User: The target is a DUF1493 family protein from an unclassified Duganella.

Target sequence: MKNYIWNELENFVRKEVGVFPAKILKRDTSLEDDLDVTGDDSDIFMEKFFGHFQVNVGDFDIDRYFSGEGGGLLGMLTKAILLKNAGKPNKIPLTLGMLEKAIVLKIWDTKQIESGI

Starting antibody Fv, numbered sequentially along each chain: VH: EVQLQESGPSLVKPSQTLSLTCSVTGDSVSSDNWSWIRKFPGNKLEYMGYIISTGSTGYHPSLKSRISITRDTSKNQYYLQLNSVTTEDTATYYCARNNLDYWGQGTSVTVSS VL: DIVLTQSPATLSVTPGDSVSLSCRASQSVLSLFHWYQQKSHESPRLLIKYASTLESGIPSRFSGSGSGTDFTLSINSVETEDFGMYFCQQSYKFPATFGGGTKLEIK

Modelled complex:
Amino acid sequence: MKNYIWNELENFVRKEVGVFPAKILKRDTSLEDDLDVTGDDSDIFMEKFFGHFQVNVGDFDIDRYFSGEGGGLLGMLTKAILLKNAGKPNKIPLTLGMLEKAIVLKIWDTKQIESGI
Amino acid sequence: EVQLQESGPSLVKPSQTLSLTCSVTGDSVSSDNWSWIRKFPGNKLEYMGYIISTGSTGYHPSLKSRISITRDTSKNQYYLQLNSVTTEDTATYYCARNNLDYWGQGTSVTVSS
Amino acid sequence: DIVLTQSPATLSVTPGDSVSLSCRASQSVLSLFHWYQQKSHESPRLLIKYASTLESGIPSRFSGSGSGTDFTLSINSVETEDFGMYFCQQSYKFPATFGGGTKLEIK
């Protein structure tokens, strides 16, 4: 039963992201860092995710997980300044395991989704 | 068929705590997610918060200091507690299931001295 | 919070008319957008989910369209049981927010 949800999620991710067949997807795989889901693609991915799996959006905040900055020089300079001043990035990786938890819960509850990170 | 029914006082004095009960039949409170919504005079709806199957809660930021949503799975009920009410909390209060597909009939609460 | 603005505030029609109700969001909510009906002395009833998906048990004369910021609820050939309030709701960004409603009333 657990493997059914993971298999459905993996199929969804491969289809929507266009993941090469040889790439192994794990629960700790990050949407932005490992799969390059960024910018407008992150909005579209999350909308399709919530709709496809019928998961209530709950308290989901896209800005908590995705930078929204492209890859331009100003964006890279802004990140470098924030890392220097803050000591580390404030972004929380959104992983496939977190998506799986949201499907099981039927809602995105940030506290529960992020527990055990 | 899923049914929800609100119960509680219809009149509460300012500065007191409003306490409401939602009784659920046709579904288990422990296996689904539940919400409270209120409708002010003038037809303004406000989503207040939720409690999920694990007991975790999420609250509207403007209410976070005064709101508590809890449950009693043995009674198949969940509850709203709103502290320090003012006349601006006068509304019809609804309980509802996840994704707002089933609603209770609503209970009218007036906050007045 | 994302503000949803419904128009018109009131729509007076004769049974059999076809109508459209409008809702505009203050920023894009993609298609994470829903419509509800509330008749007099009743609780809200989900009509349309995700902008255009008809909820089970809702008559096919109801339909929804739009994405981003502009959304429309259409009722083909209004029936007497359709009079009441209609609310839009976004679920894109917490907290969920509702429009101020459109009253559909008999002419």

Expert: All structures and outcomes here are computational predictions, not measurements.

User: Light S91 only grazes target V57. How would S to E at light position 91 change the interaction?

Expert: It likely wouldn't change it, so the starting design remains the incumbent. E91 hydrogen-bonds to target N56 and, along with light L32, packs against target V57. However, heavy N98 loses its bond to the target K106 backbone, which may offset those gains.

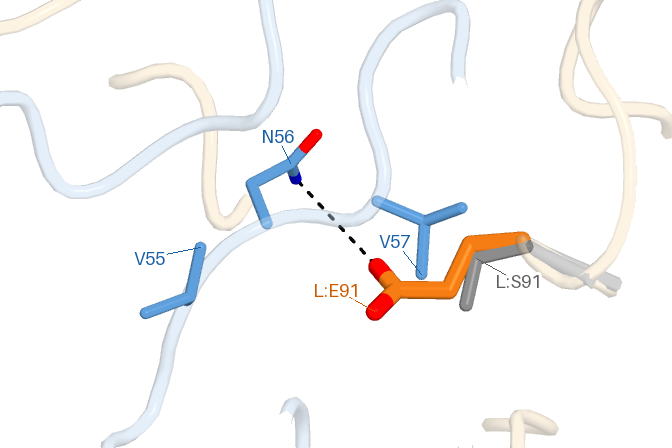
S to E at light position 91, with the old side chain gray, the new one orange and target V55, N56 and V57 blue. Each close-up shows one of several predicted models, with close polar atoms joined by dashes; the text goes by what most predictions agree on, which may be fewer bonds.

User: Heavy T54 rests against target Q112, and light S31 hydrogen-bonds to target E47. Do T to H at heavy position 54 and S to N at light position 31 tighten or loosen the modelled complex?

Expert: They loosen it greatly. No reliable pose emerges. Either larger side chain might crowd its site, but their effects cannot be separated.

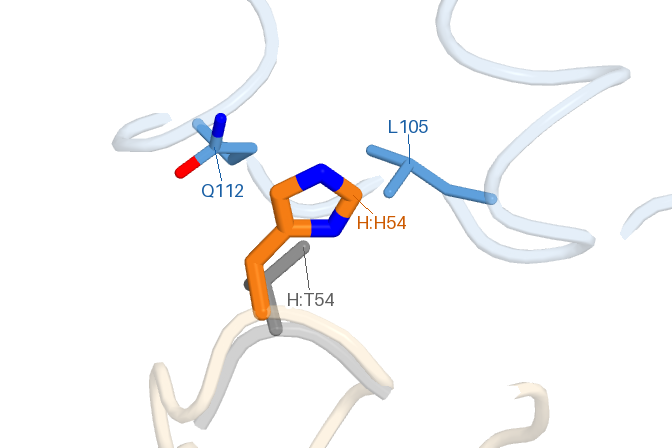
T to H at heavy position 54, with target L105 and Q112.

User: Heavy I52 sits against target L105, I107, D109 and Q112. After I to L at position 52, how well does the antibody bind?

Expert: Probably far less well than before. The model cannot place this variant confidently. Leucine is similarly hydrophobic, so isoleucine's particular branching may matter.

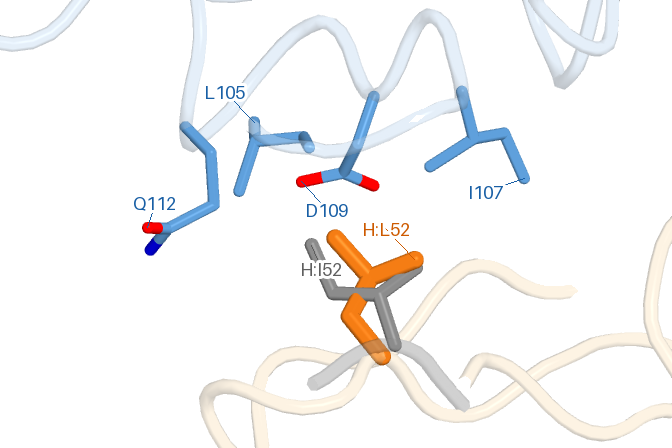
I to L at heavy position 52, with target L105, I107, D109 and Q112.

User: Light Y50 lies against target G51. Would Y to S at light position 50 make the binder better?

Expert: Probably not; it looks far worse, with no dependable pose. A broad ring can cover the backbone that glycine leaves exposed, which serine is presumably too small to do.

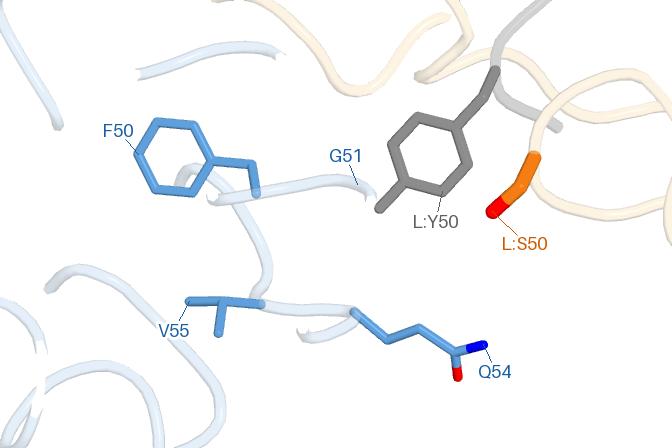
Y to S at light position 50, with target F50, G51 and Q54.

User: Heavy T54 touches target Q112, and heavy N98 bonds to the target K106 backbone. With T to V at position 54 and N to H at position 98, is the binder stronger or weaker?

Expert: Much weaker, the model predicts. The pose is too uncertain for contacts to explain why, and either replacement could be responsible.

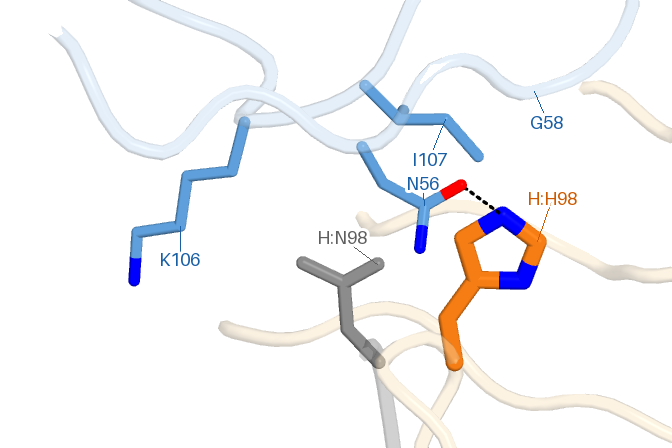
N to H at heavy position 98, with target N56, K106 and I107.

User: Heavy G58 just brushes target D109, as light S91 does target V57. How would G to S at heavy position 58 plus S to E at light position 91 change the interaction?

Expert: They are predicted to strengthen it, and this variant becomes the incumbent. Heavy S58 hydrogen-bonds to target D59, while light E91 packs against target V57 and bonds to its backbone. Light L32, K49 and Y50 gain contacts with target V57, Q54 and F50, respectively. Since E91 alone was neutral, the serine seems to matter, independently or in partnership.

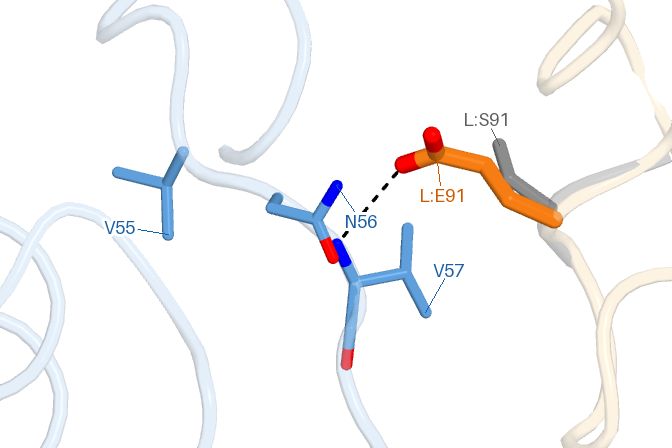
S to E at light position 91, with target V55, N56 and V57.

User: Light A96 has no steady contact with the target. In the model, does A to Q at position 96 tighten or loosen the complex?

Expert: It tightens the modelled complex and is carried forward. Q96 only skims target N56, but light E91 gains a hydrogen bond to that residue, so the glutamine may help by positioning the glutamate.

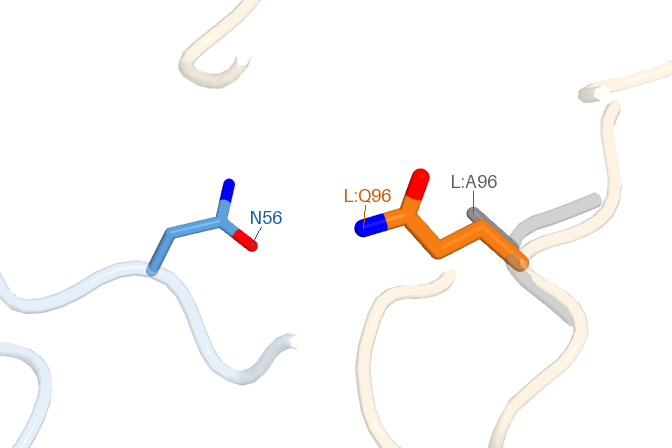
A to Q at light position 96, with target N56.

User: Heavy N33 bonds to the target L105 backbone and touches target I107; light L30 rests on target D43 and E47. After N to E at heavy position 33 and L to F at light position 30, how well does the antibody bind?

Expert: Probably far less well, and no trustworthy pose is predicted. Glutamate cannot donate a hydrogen bond to a backbone carbonyl as asparagine can, a plausible cause that this pair does not isolate.

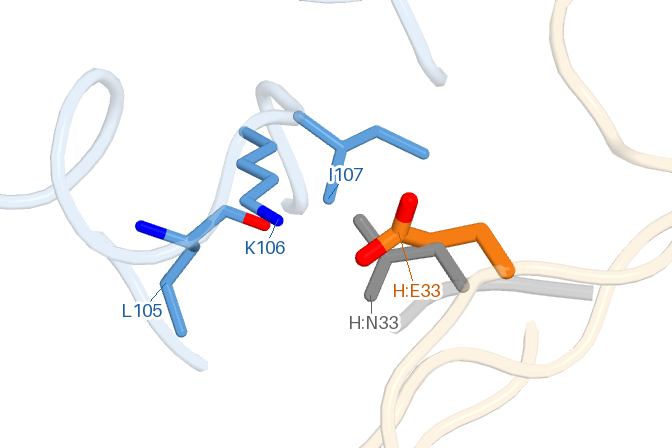
N to E at heavy position 33, with target L105, K106 and I107.

User: Heavy N98 now hydrogen-bonds to target N56 through both backbone and side chain. Would N to D at position 98 make the binder better?

Expert: Probably not; it looks unchanged, and the incumbent keeps N98. Aspartate preserves those bonds, likely because it has nearly the same shape.

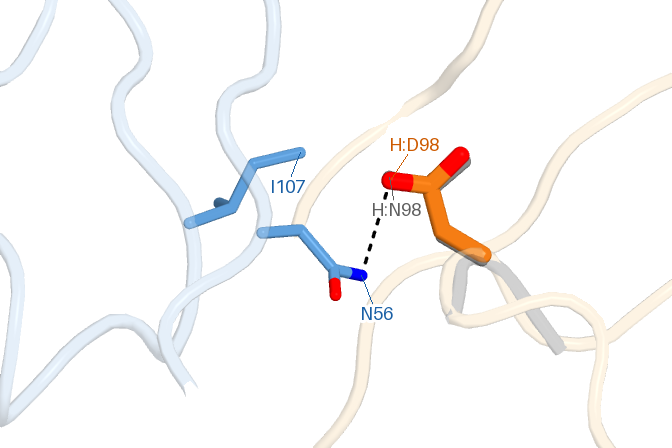
N to D at heavy position 98, with target N56 and I107.

User: Light E91 packs against target N56 and V57, bonding to the former's side chain and the latter's backbone. Would E to Y at position 91 give a stronger or weaker binder?

Expert: Weaker, by prediction. Tyrosine still touches target V57 but loses those hydrogen bonds, and heavy D32 loses a salt bridge to target K106. A new bond from heavy N99 to target N56 apparently cannot compensate.

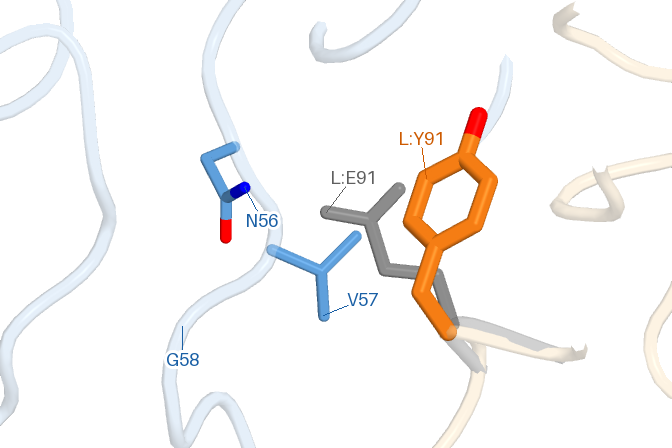
E to Y at light position 91, with target N56, V57 and G58.

User: Light F94 leans on target D59. How would F to L at position 94 change the interaction?

Expert: It is expected to strengthen it, and L94 joins the incumbent. Leucine touches both target G58 and D59, perhaps fitting this loop more closely. Heavy Y50 loses its contacts with target G58 and D109, though, so contacts only partly explain the gain.

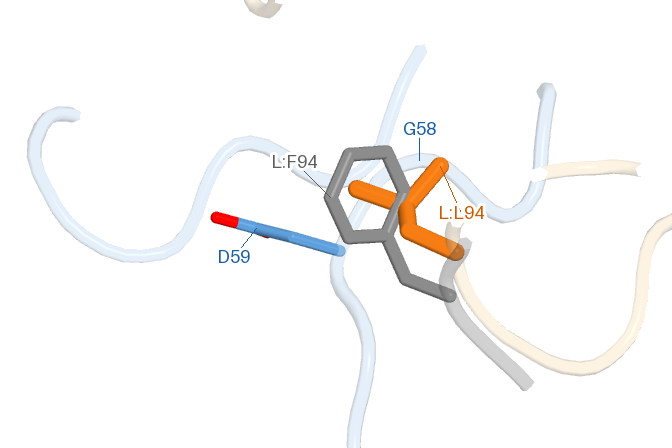
F to L at light position 94, with target G58 and D59.

User: Light L32 nestles against target F50 and V57. Does L to G at position 32 tighten or loosen the modelled complex?

Expert: It loosens it greatly. Glycine makes no lasting contact, and light Y50 and E91 lose their bonds to the backbones of target F50 and V57. Leucine probably both covers this hydrophobic patch and steadies its neighbours.

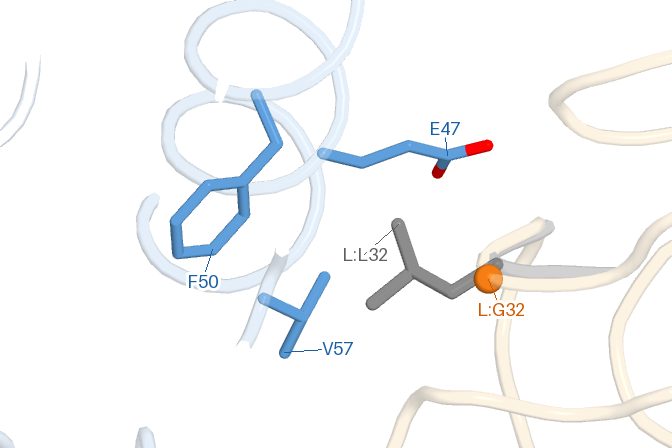
L to G at light position 32, with target E47, F50 and V57.

User: Light E91 bonds to target N56 and the target V57 backbone. After E to D at position 91, how well does the antibody bind?

Expert: Less well than before, the prediction suggests. Aspartate hardly reaches either residue. The charge is the same, so glutamate's extra length seems to be what counts.

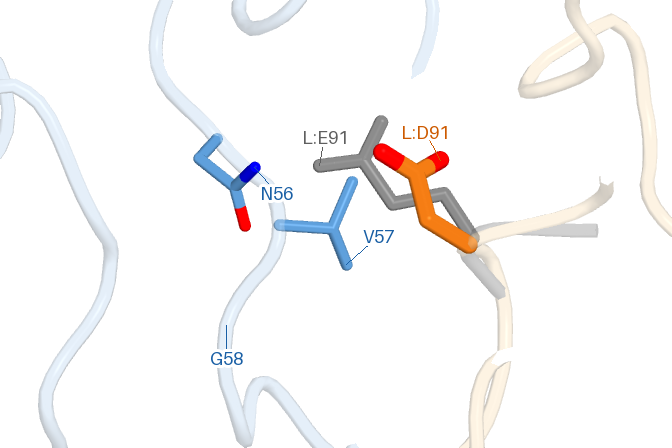
E to D at light position 91, with target N56, V57 and G58.

User: Light L30 touches target D43 and E47, while light E91 bonds to target N56 and V57. Would L to F at position 30 with E to A at position 91 make the binder better?

Expert: Probably not; it looks worse. F30 keeps leucine's partners, but A91 merely grazes target V57. Hydrogen bonds also vanish between the light S31 backbone and target E47, and between light Y50 and the target F50 backbone. Losing glutamate is a likely cause, although F30 may contribute.

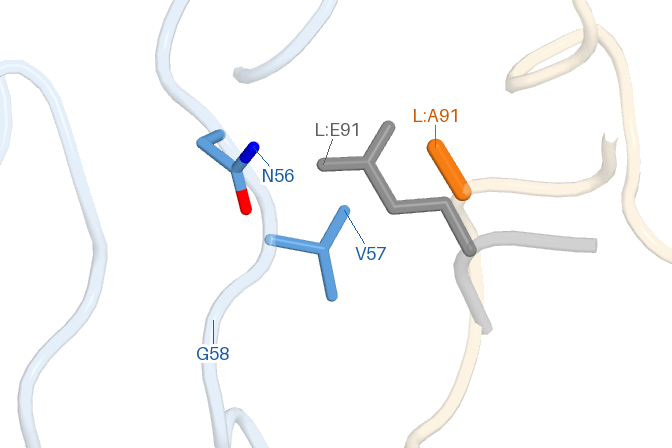
E to A at light position 91, with target N56, V57 and G58.

User: Heavy N33 contacts target L105 and I107, and heavy I52 contacts target I107 and D109. With N to Y at position 33 and I to E at position 52, is the binder stronger or weaker?

Expert: Far weaker in the model. Y33 trades the target L105 backbone bond for one to target N56. E52 bonds to target Q112 but brings negative charge close to target D109. Repulsion and the lost backbone bond could each outweigh the new contacts.

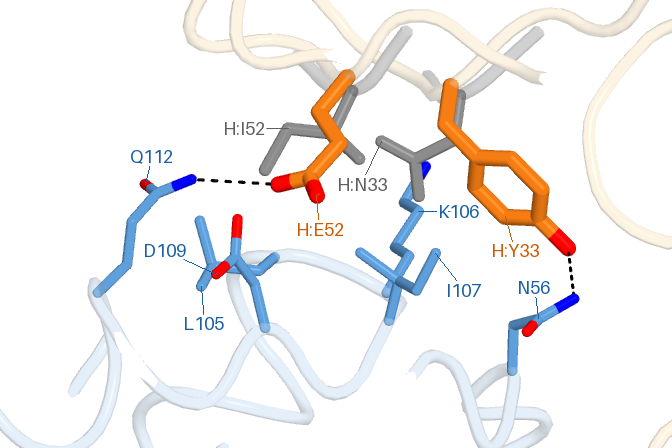
N to Y at heavy position 33 and I to E at heavy position 52, with target N56, L105, I107, D109 and Q112.

User: The heavy S31 backbone bonds to target K106, and heavy Y50 lies on target I107. How would S to G at position 31 and Y to S at position 50 change the interaction?

Expert: They are predicted to weaken it sharply. Heavy G31 scarcely meets target K106, and heavy S50 has no stable contact. Removing the ring from hydrophobic target I107 is plausibly costly, but neither replacement appears alone.

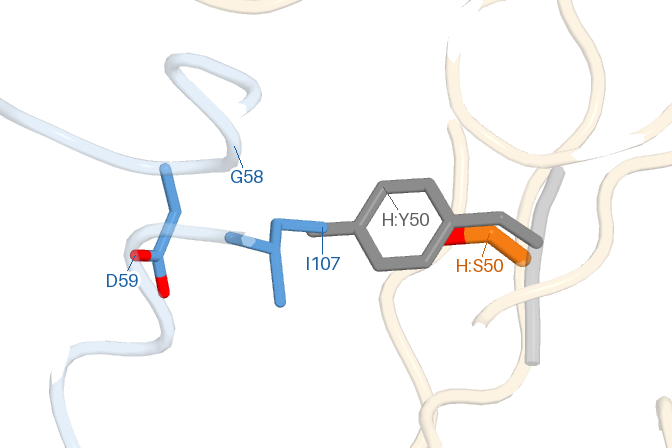
Y to S at heavy position 50, with target G58, D59 and I107.

User: Light Y92 brushes target V57, F60 and I62, and light L94 touches target G58 and D59. Do Y to W at position 92 and L to F at position 94 tighten or loosen the modelled complex?

Expert: They tighten it, and both are kept. W92 packs against target M46, F50, F60 and I62, while F94 rests on target D59. Heavy Y50 regains target G58 and bonds to target D59 and D109, though light Y50 loses target F50. The larger ring probably fills the hydrophobic patch better, but restoring F94 may also contribute.

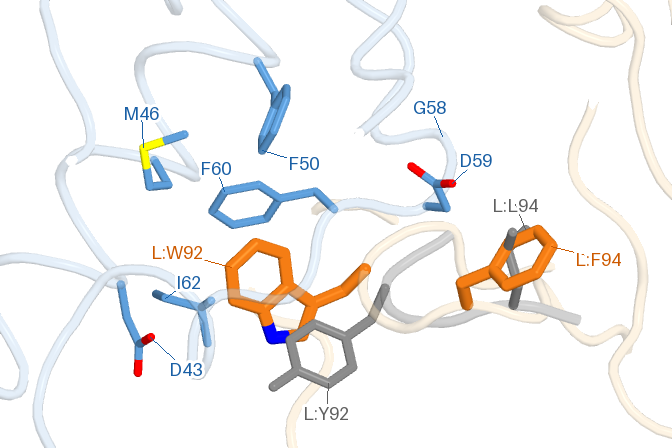
Y to W at light position 92 and L to F at light position 94, with target M46, F50, D59, F60 and I62.

User: Which design is best overall, and what does this target want from a binder?

Expert: That last variant is best, and is predicted to bind far better than the start. It carries G to S at heavy position 58 and, in the light chain, S to E at position 91, Y to W at position 92 and A to Q at position 96.

Final sequence: VH: EVQLQESGPSLVKPSQTLSLTCSVTGDSVSSDNWSWIRKFPGNKLEYMGYIISTGSTSYHPSLKSRISITRDTSKNQYYLQLNSVTTEDTATYYCARNNLDYWGQGTSVTVSS VL: DIVLTQSPATLSVTPGDSVSLSCRASQSVLSLFHWYQQKSHESPRLLIKYASTLESGIPSRFSGSGSGTDFTLSINSVETEDFGMYFCQQEWKFPQTFGGGTKLEIK

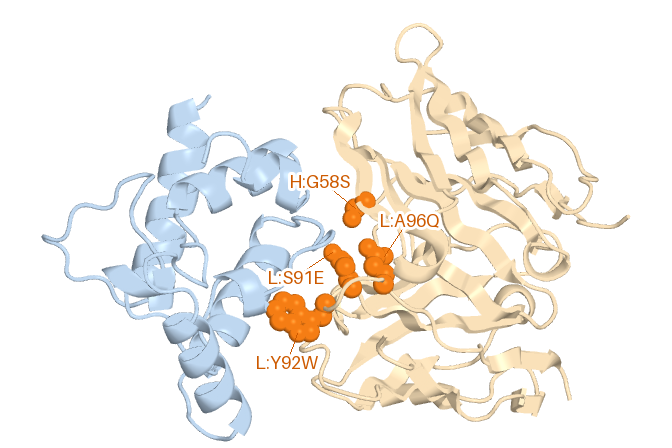
The final complex, with the target pale blue, the binder pale orange and side chains that differ from the start as orange spheres.

The predictions favor hydrogen-bonding partners along the target loop from N56 to D59: a long glutamate at light 91, supported by glutamine at light 96, serine at heavy 58, and asparagine or aspartate at heavy 98. Around target F50 and G51, they favor hydrophobic bulk from light L32, Y50 and W92. Around target I107, they favor keeping heavy N33, Y50 and I52. Light 94 accommodates leucine or phenylalanine.

They disfavor shrinking light L32 or Y50, shortening light E91 or making it aromatic, and even swapping heavy I52 for leucine. Paired replacements suggest, less certainly, avoiding a small residue at heavy 50, negative charge beside target D109, and changes to the small polar heavy T54 and light S31.